The starting design was a nanobody modelled against the flagellar protein FliL from Clostridium ljungdahlii. All structures and binding effects described here were computed, and none was measured.

Target sequence: MNLADEGGNRYLKVAVYLGFNDKKLTSELTAKKPIVTDAVIQILRTKKAADISAKNMNNIKLEIIQKINPMLEKGQLNNVYFTDIIIQ

Starting nanobody: DVQLVESGGGLVQAGGSLRLSCAASGFTFSSYAMYWGRQAPGKGREWVSGISADGKYTAYASSVKGRFTISRDNAKNTLYLQMNNLKPEDTALYYCVKDRFPDPPGYLPLFAEDYWGQGTQVTVSS

The two are predicted to dock like this:
């Protein structure tokens, strides 16, 4: 996805996982996967390449959790995991 | 082999209705969440609707909410999309989409590649 850097020339590739403990949330999350994926993309697209750092990732995870949890009826996310982070 | 065969597309005037069907085979249909996606001419793929494996939870893109209804019949291995009050903006190739995994307890991968069918064309004239 393209980042918010000037000229639209920075690109983020990332694997994202939503973490939760309550098995009742599984069915709701899978049905809502497109909505929650879109919310994650919208948040990440607001970031510049400089914002994607180990120091700032906890804040980005919290932002994602705060955006998604109000959409959920059967439980809440307890974490977000990023892997395979590549900025081009 | 996973097979997803969409049908029910066609040409319809604005305000009209269509019902899309997807016959699924090659996997345990009742164990997987399913989705409808679409691709308008010259645009990227976008999601339209989703439904949980047991059919209990549904979700819709804001552009179709209130007009489209997703459903499934697990006894017939079939996914449906009822489309009412169709608009020219709904013109697209519509795809049946299978979630890549039955969801593991504890986390959900967001960007894993799902299985997409061949698509059925819906054309809405003004």
């Amino acid at each position: 996805m393209n980042l918010a850097d000037e000229g639209g020339n920075r690109y983020l590739k990332v694997a994202v996982y939503l973490g939760f403990n309550d098995k009742k949330l599984t069915s709701e999350l899978t049905a809502k996967k497109p909505i929650v994926t879109d919310a994650v993309i919208q948040i990440l697209r607001t970031k510049k390449a400089a914002d994607i750092s180990a120091k700032n990732m906890n804040n980005i995870k919290l932002e994602i959790i705060q955006k998604i949890n109000p959409m959920l009826e059967k439980g809440q996310l307890n974490n977000v995991y990023f892997t395979d982070i590549i900025i081009q | 082999d996973v097979q997803l065969v969409e049908s029910g597309g066609g040409l319809v005037q604005a305000g009209g209705s269509l019902r899309l069907s997807c016959a699924a085979s090659g996997f345990t249909f009742s164990s997987y969440a399913m989705y409808w996606g679409r691709q308008a001419p010259g645009k990227g793929r976008e999601w339209v609707s989703g439904i949980s494996a047991d059919g209990k939870y549904t979700a819709y893109a804001s552009s179709v909410k209130g007009r489209f209804t997703i459903s499934r019949d697990n006894a017939k291995n079939t996914l449906y999309l009822q489309m009412n009050n169709l608009k020219p903006e709904d013109t697209a190739l519509y795809y049946c989409v299978k979630d890549r995994f039955p969801d593991p307890p504890g986390y959900l991968p967001l960007f894993a590649e799902d299985y997409w069918g061949q698509g059925t064309q819906v054309t809405v004239s003004s």

Numbering runs sequentially along each chain, without an antibody scheme. The nanobody's CDR3 lay along a target strand and the loop after it, with G106, L108 and L110 making backbone-to-backbone hydrogen bonds to target F20, L18 and V16, respectively. Binder L108, L110 and F111 rested on a largely hydrophobic surface, while binder D99 and D114 formed salt bridges with target K33. CDR1, CDR2 and framework W47 lay against the target's helical stretch from S27 to I35.

## Candidate 1

Y35→K, S52→N and G106→D together were predicted to impair binding. In the parent sequence, the best design so far, Y35 hydrogen-bonded to the backbone of target T30 and lay against target K33 and P34, S52 touched target S27, and G106 paired with target F20. The candidate could not be placed reliably. A lysine near target K33 or lost glycine flexibility may have hurt, but neither was isolated.

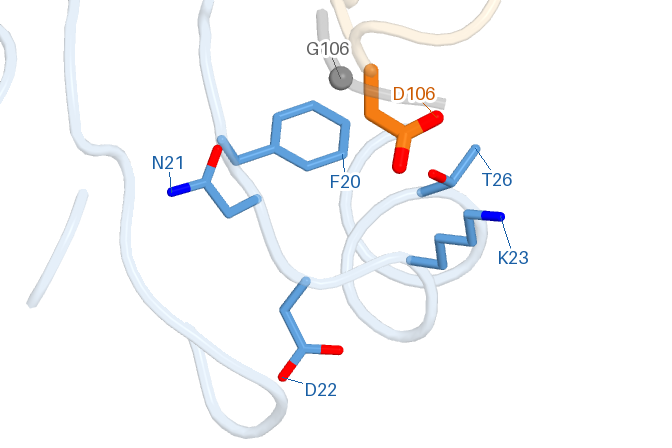
G106→D beside target F20, K23 and T26, with the old residue gray, the new one orange and the target blue. These views use one predicted model apiece and draw its polar contacts as dashes; the discussion ignores those that don't recur across predictions.

## Candidate 2

With Y57→L and L110→V, the design came out far behind in the prediction. Binder Y57 had covered target S27, E28 and K74, and binder L110 had nestled against target V16, L18 and V40. No dependable model showed the new contacts. Both replacements were smaller and may have left these surfaces poorly filled.

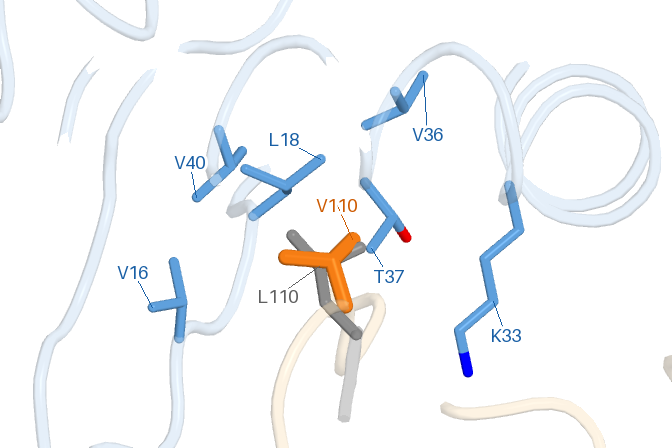
L110→V among target V16, L18, V36 and V40.

## Candidate 3

Y57→W with P109→L was predicted to improve binding, and both mutations entered the parent sequence. In CDR2, tryptophan kept tyrosine's contacts with target S27, E28 and K74, and its larger ring also reached target E73. In CDR3, L109 stayed against target Y17 and added a backbone hydrogen bond to target K33, perhaps because removing proline freed the main chain.

Binder L108, L110 and F111 gained contacts with target T30, K33 and V40, respectively, while binder W47 and D103 lost their packing against target I35 and T26. The benefit could not be assigned to either mutation alone.

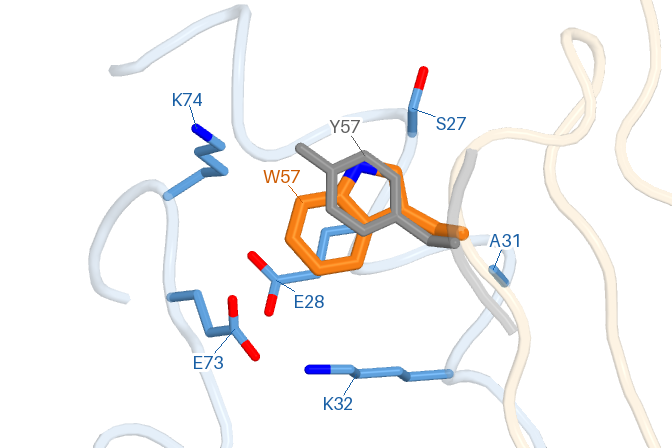
Y57→W with target S27, E28, E73 and K74.

## Candidate 4

D103→E was expected to help and was carried forward. In the parent sequence, this CDR3 aspartate only grazed target T30. Glutamate lay against target S27 and T30 and hydrogen-bonded to S27, although binder L108 lost its contact with T30. The extra methylene probably brought the carboxylate within reach of the serine.

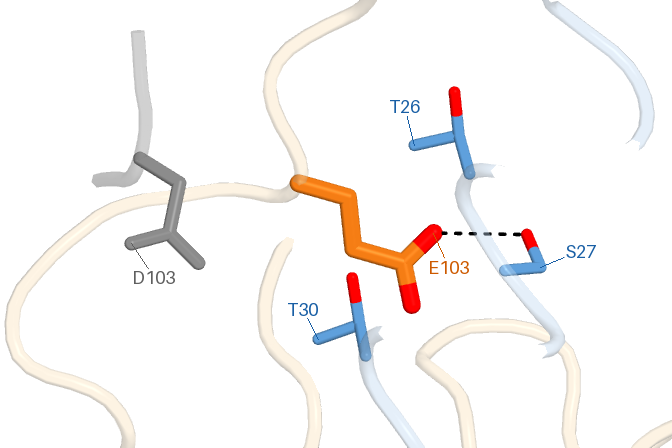
D103→E near target T26, S27 and T30, with the old binder laid onto the new pose.

## Candidate 5

The combination of D99→T, E103→A and Y107→F was predicted to be severely damaging. It removed the charge that paired with target K33, the side chain that hydrogen-bonded to target S27, and the hydroxyl of the ring resting on target Y17. The resulting pose was uncertain. Losing the acidic groups was a plausible cause, though not one tested separately here.

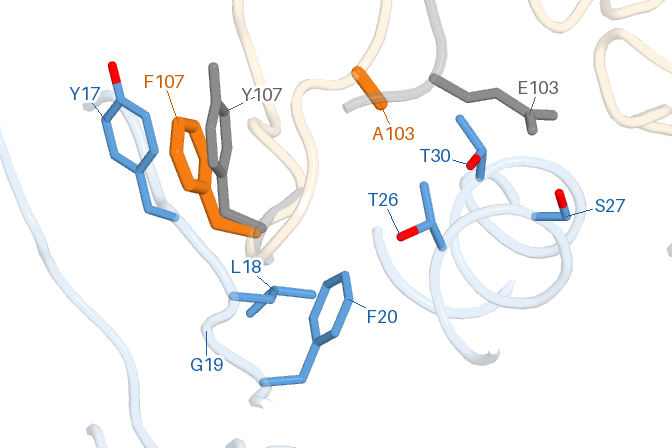
Y107→F and E103→A with target Y17, F20, S27 and T30.

## Candidate 6

W57→K alone was predicted to impair binding greatly. The tryptophan had spanned the target's helix at S27 and E28 and its loop at E73 and K74, whereas the lysine variant had no trustworthy placement. Nearby target glutamates might seem to invite a positive charge, but the result suggested that a broad, rigid ring mattered more.

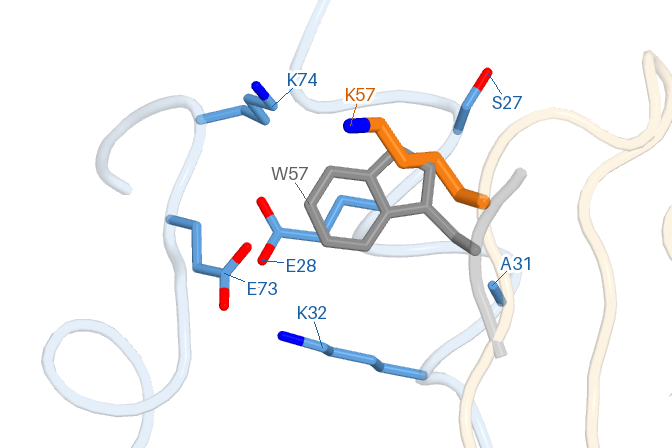
W57→K facing target S27, E28, E73 and K74.

## Candidate 7

E103→I came out far behind in the prediction. Isoleucine touched target T26 and T30, and binder Y35 gained packing against T30, but the contact and hydrogen bond with target S27 disappeared. This patch of serine and threonine apparently suited a polar partner, and added hydrophobic contact did not compensate.

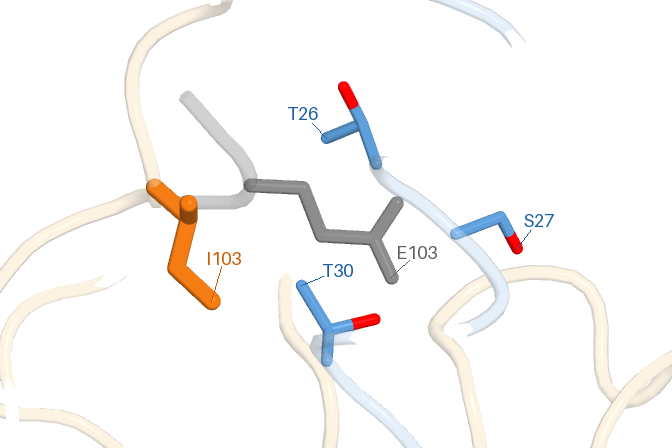
E103→I alongside target T26, S27 and T30.

## Candidate 8

Pairing S52→Y with W57→R was expected to hurt badly. Both original CDR2 residues had met target S27, with W57 extending to target E28, E73 and K74. The new contacts could not be established. Tyrosine may have crowded the helix, and arginine, like lysine earlier, may have been a poor substitute for an aromatic ring.

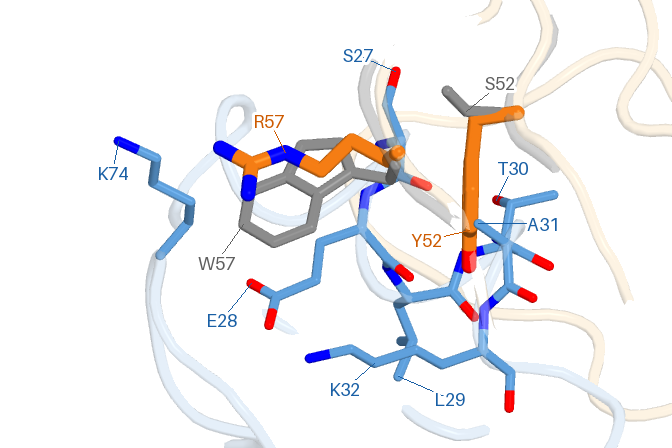
W57→R and S52→Y near target S27, E28 and K74, with the variant laid onto the earlier design's pose.

## Candidate 9

G50→Q, S52→Q and L108→I were predicted to be highly damaging as a set, and no clear binding mode emerged. Binder G50 had just brushed target A31 and P34, and S52 had touched target S27, so glutamines may have lacked room. Binder L108 had fitted against target L18, L29 and K33. Isoleucine branches closer to the backbone and might have disturbed that fit despite being similarly hydrophobic.

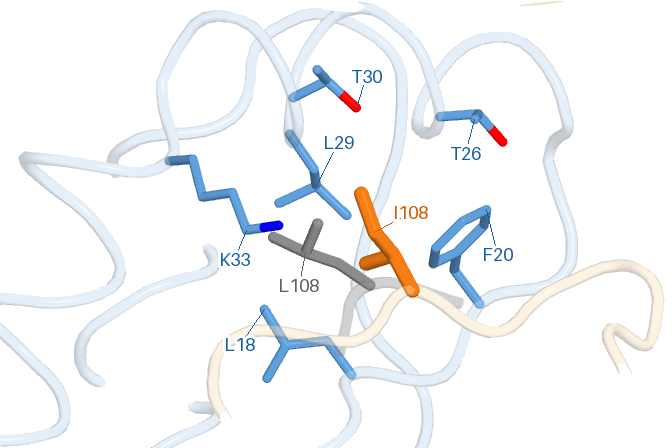
L108→I surrounded by target L18, F20, L29 and K33.

## Candidate 10

F101→Y left predicted binding essentially unchanged, so the parent sequence kept phenylalanine. Neither residue held a lasting contact with the target at this CDR3 position, consistent with the added hydroxyl making little difference.

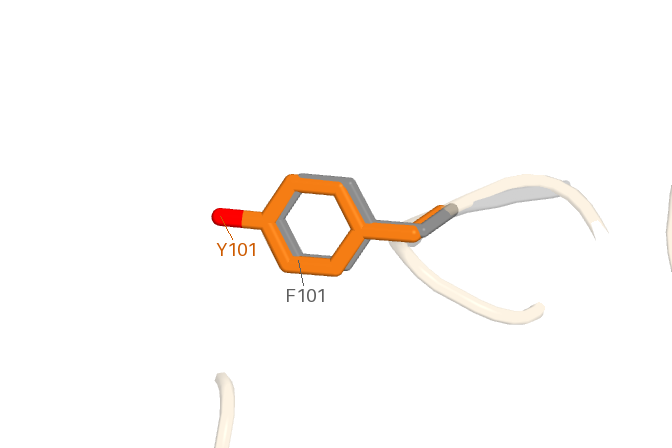
F101→Y, with no target residue close enough to be drawn.

## Candidate 11

Together, K56→G, P104→S and P105→D were predicted to be advantageous, and all three joined the parent sequence. Binder P105 had only skimmed target F20 and T26, whereas D105 lay against target K23 and hydrogen-bonded to target T26. An aspartate suited a site offering a hydroxyl and a nearby positive charge.

Binder position 104 stayed in marginal contact with target F20 and T26, position 56 had no steady partner before or after, and L110 lost a contact with target V36. D105 offered the most visible explanation, but altered loop flexibility could also have contributed.

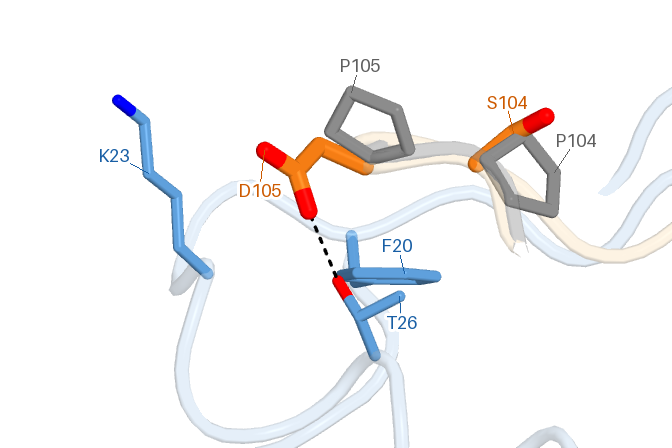
P105→D and P104→S next to target F20, K23 and T26.

## Candidate 12

G50→F with L108→E was predicted to impair binding severely. In the parent sequence, G50 sat at the edge of contact with target A31, and L108 lay against target L18, L29, T30 and K33. The candidate's pose was too uncertain to interpret. Burying a carboxylate among leucines is usually costly, and phenylalanine may have been too bulky for the glycine's place.

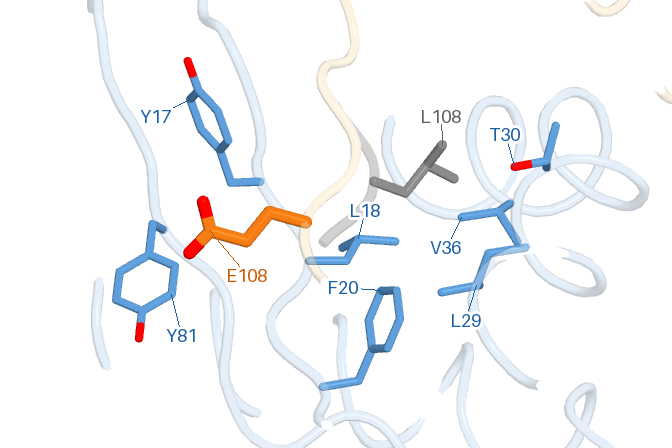
L108→E amid target L18, F20, L29 and V36.

## Candidate 13

The candidate carrying Y35→R and G50→R came out far behind in the prediction, with no reliable placement. It gave up the CDR1 tyrosine that hydrogen-bonded to target T30 and covered target K33 and P34, and added a long side chain near target A31. Crowding and repulsion from target K32 and K33 were both possible causes.

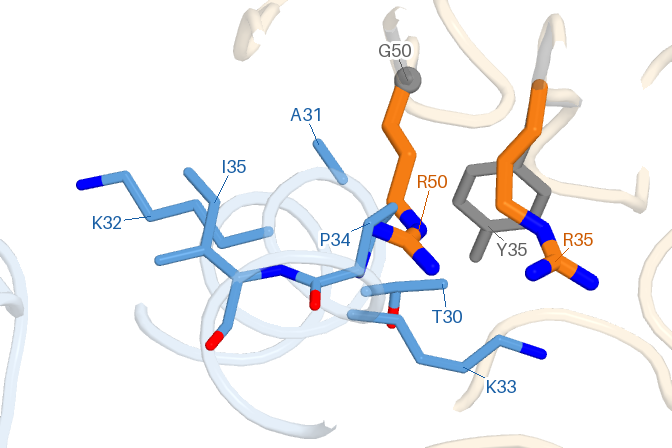
Y35→R and G50→R near target T30, A31, K33 and P34, with the variant laid onto the earlier design's pose.

## Candidate 14

L109→F was expected to hurt. Phenylalanine kept leucine's contact with target Y17 and also reached target A15, while binder E103 gained a contact with target T26. However, binder Y107 lost target Y17, and binder L110 lost target K33. The larger ring may have made its gains by displacing useful neighbours.

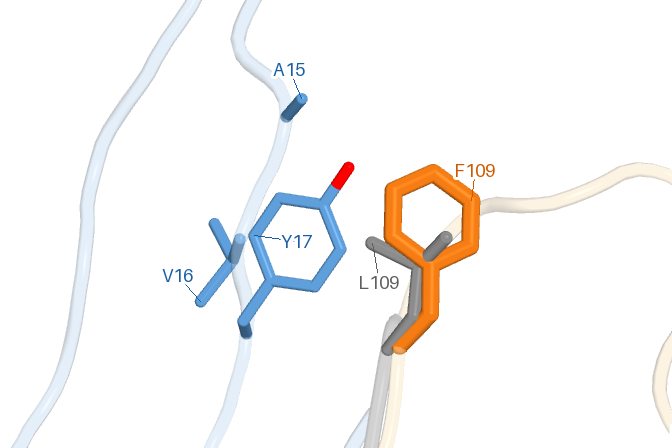
L109→F against target A15, V16 and Y17.

## Candidate 15

D99→M plus Y107→K was predicted to be very damaging. Methionine touched target T30 but could not retain the salt bridge to target K33, while lysine took over tyrosine's contact with target Y17. Binder E103, L108 and L110 also lost their packing against target S27, L18 and K33, respectively. The missing salt bridge may have loosened CDR3, although the lost aromatic ring could have shared the blame.

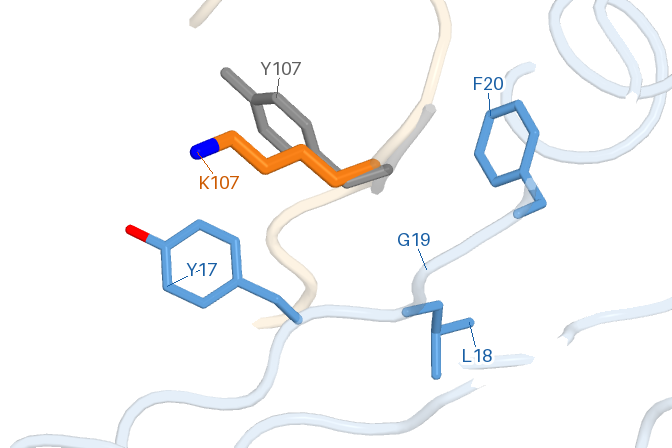
Y107→K beside the target segment from Y17 to F20.

## Candidate 16

With D105→S and Y107→E, the design came out behind in the prediction. Serine lost aspartate's hydrogen bond to target T26 and only brushed target F20, K23 and T26. Glutamate still touched target Y17, but offered no ring to pack against it. Either mutation, or both, could have been responsible.

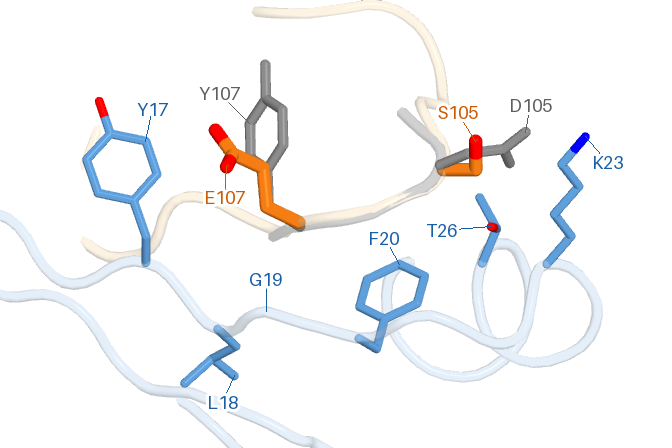
Y107→E and D105→S with target Y17, F20, K23 and T26.

## Candidate 17

Y35→I, D99→S and L108→Y were together expected to hurt greatly. They removed the side chains that hydrogen-bonded to target T30 and paired with target K33, and enlarged the residue lying against target L18 and L29. With no credible pose, the effects of lost polar contacts and possible crowding could not be separated.

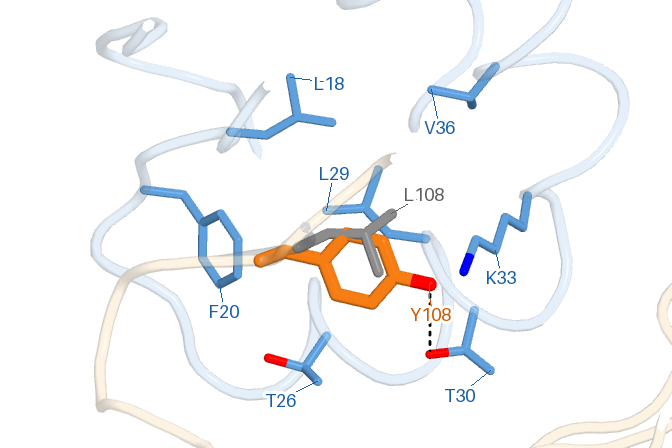
L108→Y among target L18, L29, T30 and K33.

## The final design

Candidate 11 was the best overall and came out far ahead of the starting design in the prediction. It carried K56→G, Y57→W, D103→E, P104→S, P105→D and P109→L, and its interface was modelled with confidence.

Final nanobody: DVQLVESGGGLVQAGGSLRLSCAASGFTFSSYAMYWGRQAPGKGREWVSGISADGGWTAYASSVKGRFTISRDNAKNTLYLQMNNLKPEDTALYYCVKDRFPESDGYLLLFAEDYWGQGTQVTVSS

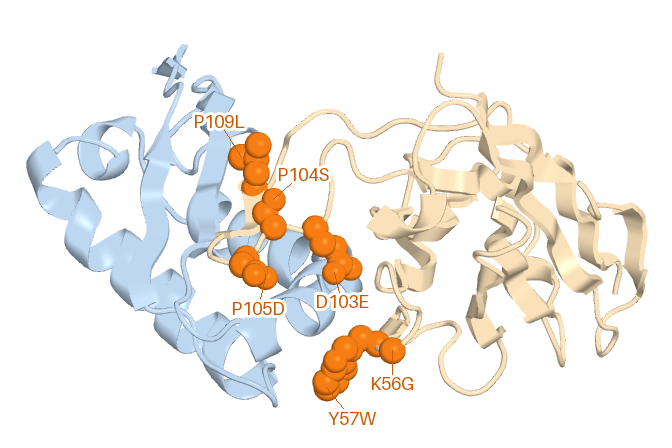
The whole final complex, with the target pale blue, the binder pale orange and side chains that differ from the start as orange spheres.

For this target, the predictions favored a CDR3 whose backbone at G106, L108 and L110 paired with target F20, L18 and V16, supported by an aromatic Y107, leucines at 108 to 110 and the hydrophobic F111. They favored acidic binder residues around that core: D99 and D114 for target K33, E103 for target S27, and D105 for target K23 and T26. Binder Y35 and W57 supplied aromatic cover along the helical face, with small residues at 50 and 52.

Single mutations argued most directly against lysine at binder position 57, isoleucine or the shorter aspartate at 103, and phenylalanine at 109. F111 and D114 were never varied, so their roles rested on modelled contacts alone. Less directly, through combined mutations, the predictions favored avoiding bulk at 50 and 52, positive charge at 35, loss of the acid at 99, and replacement of the leucines at 108 and 110.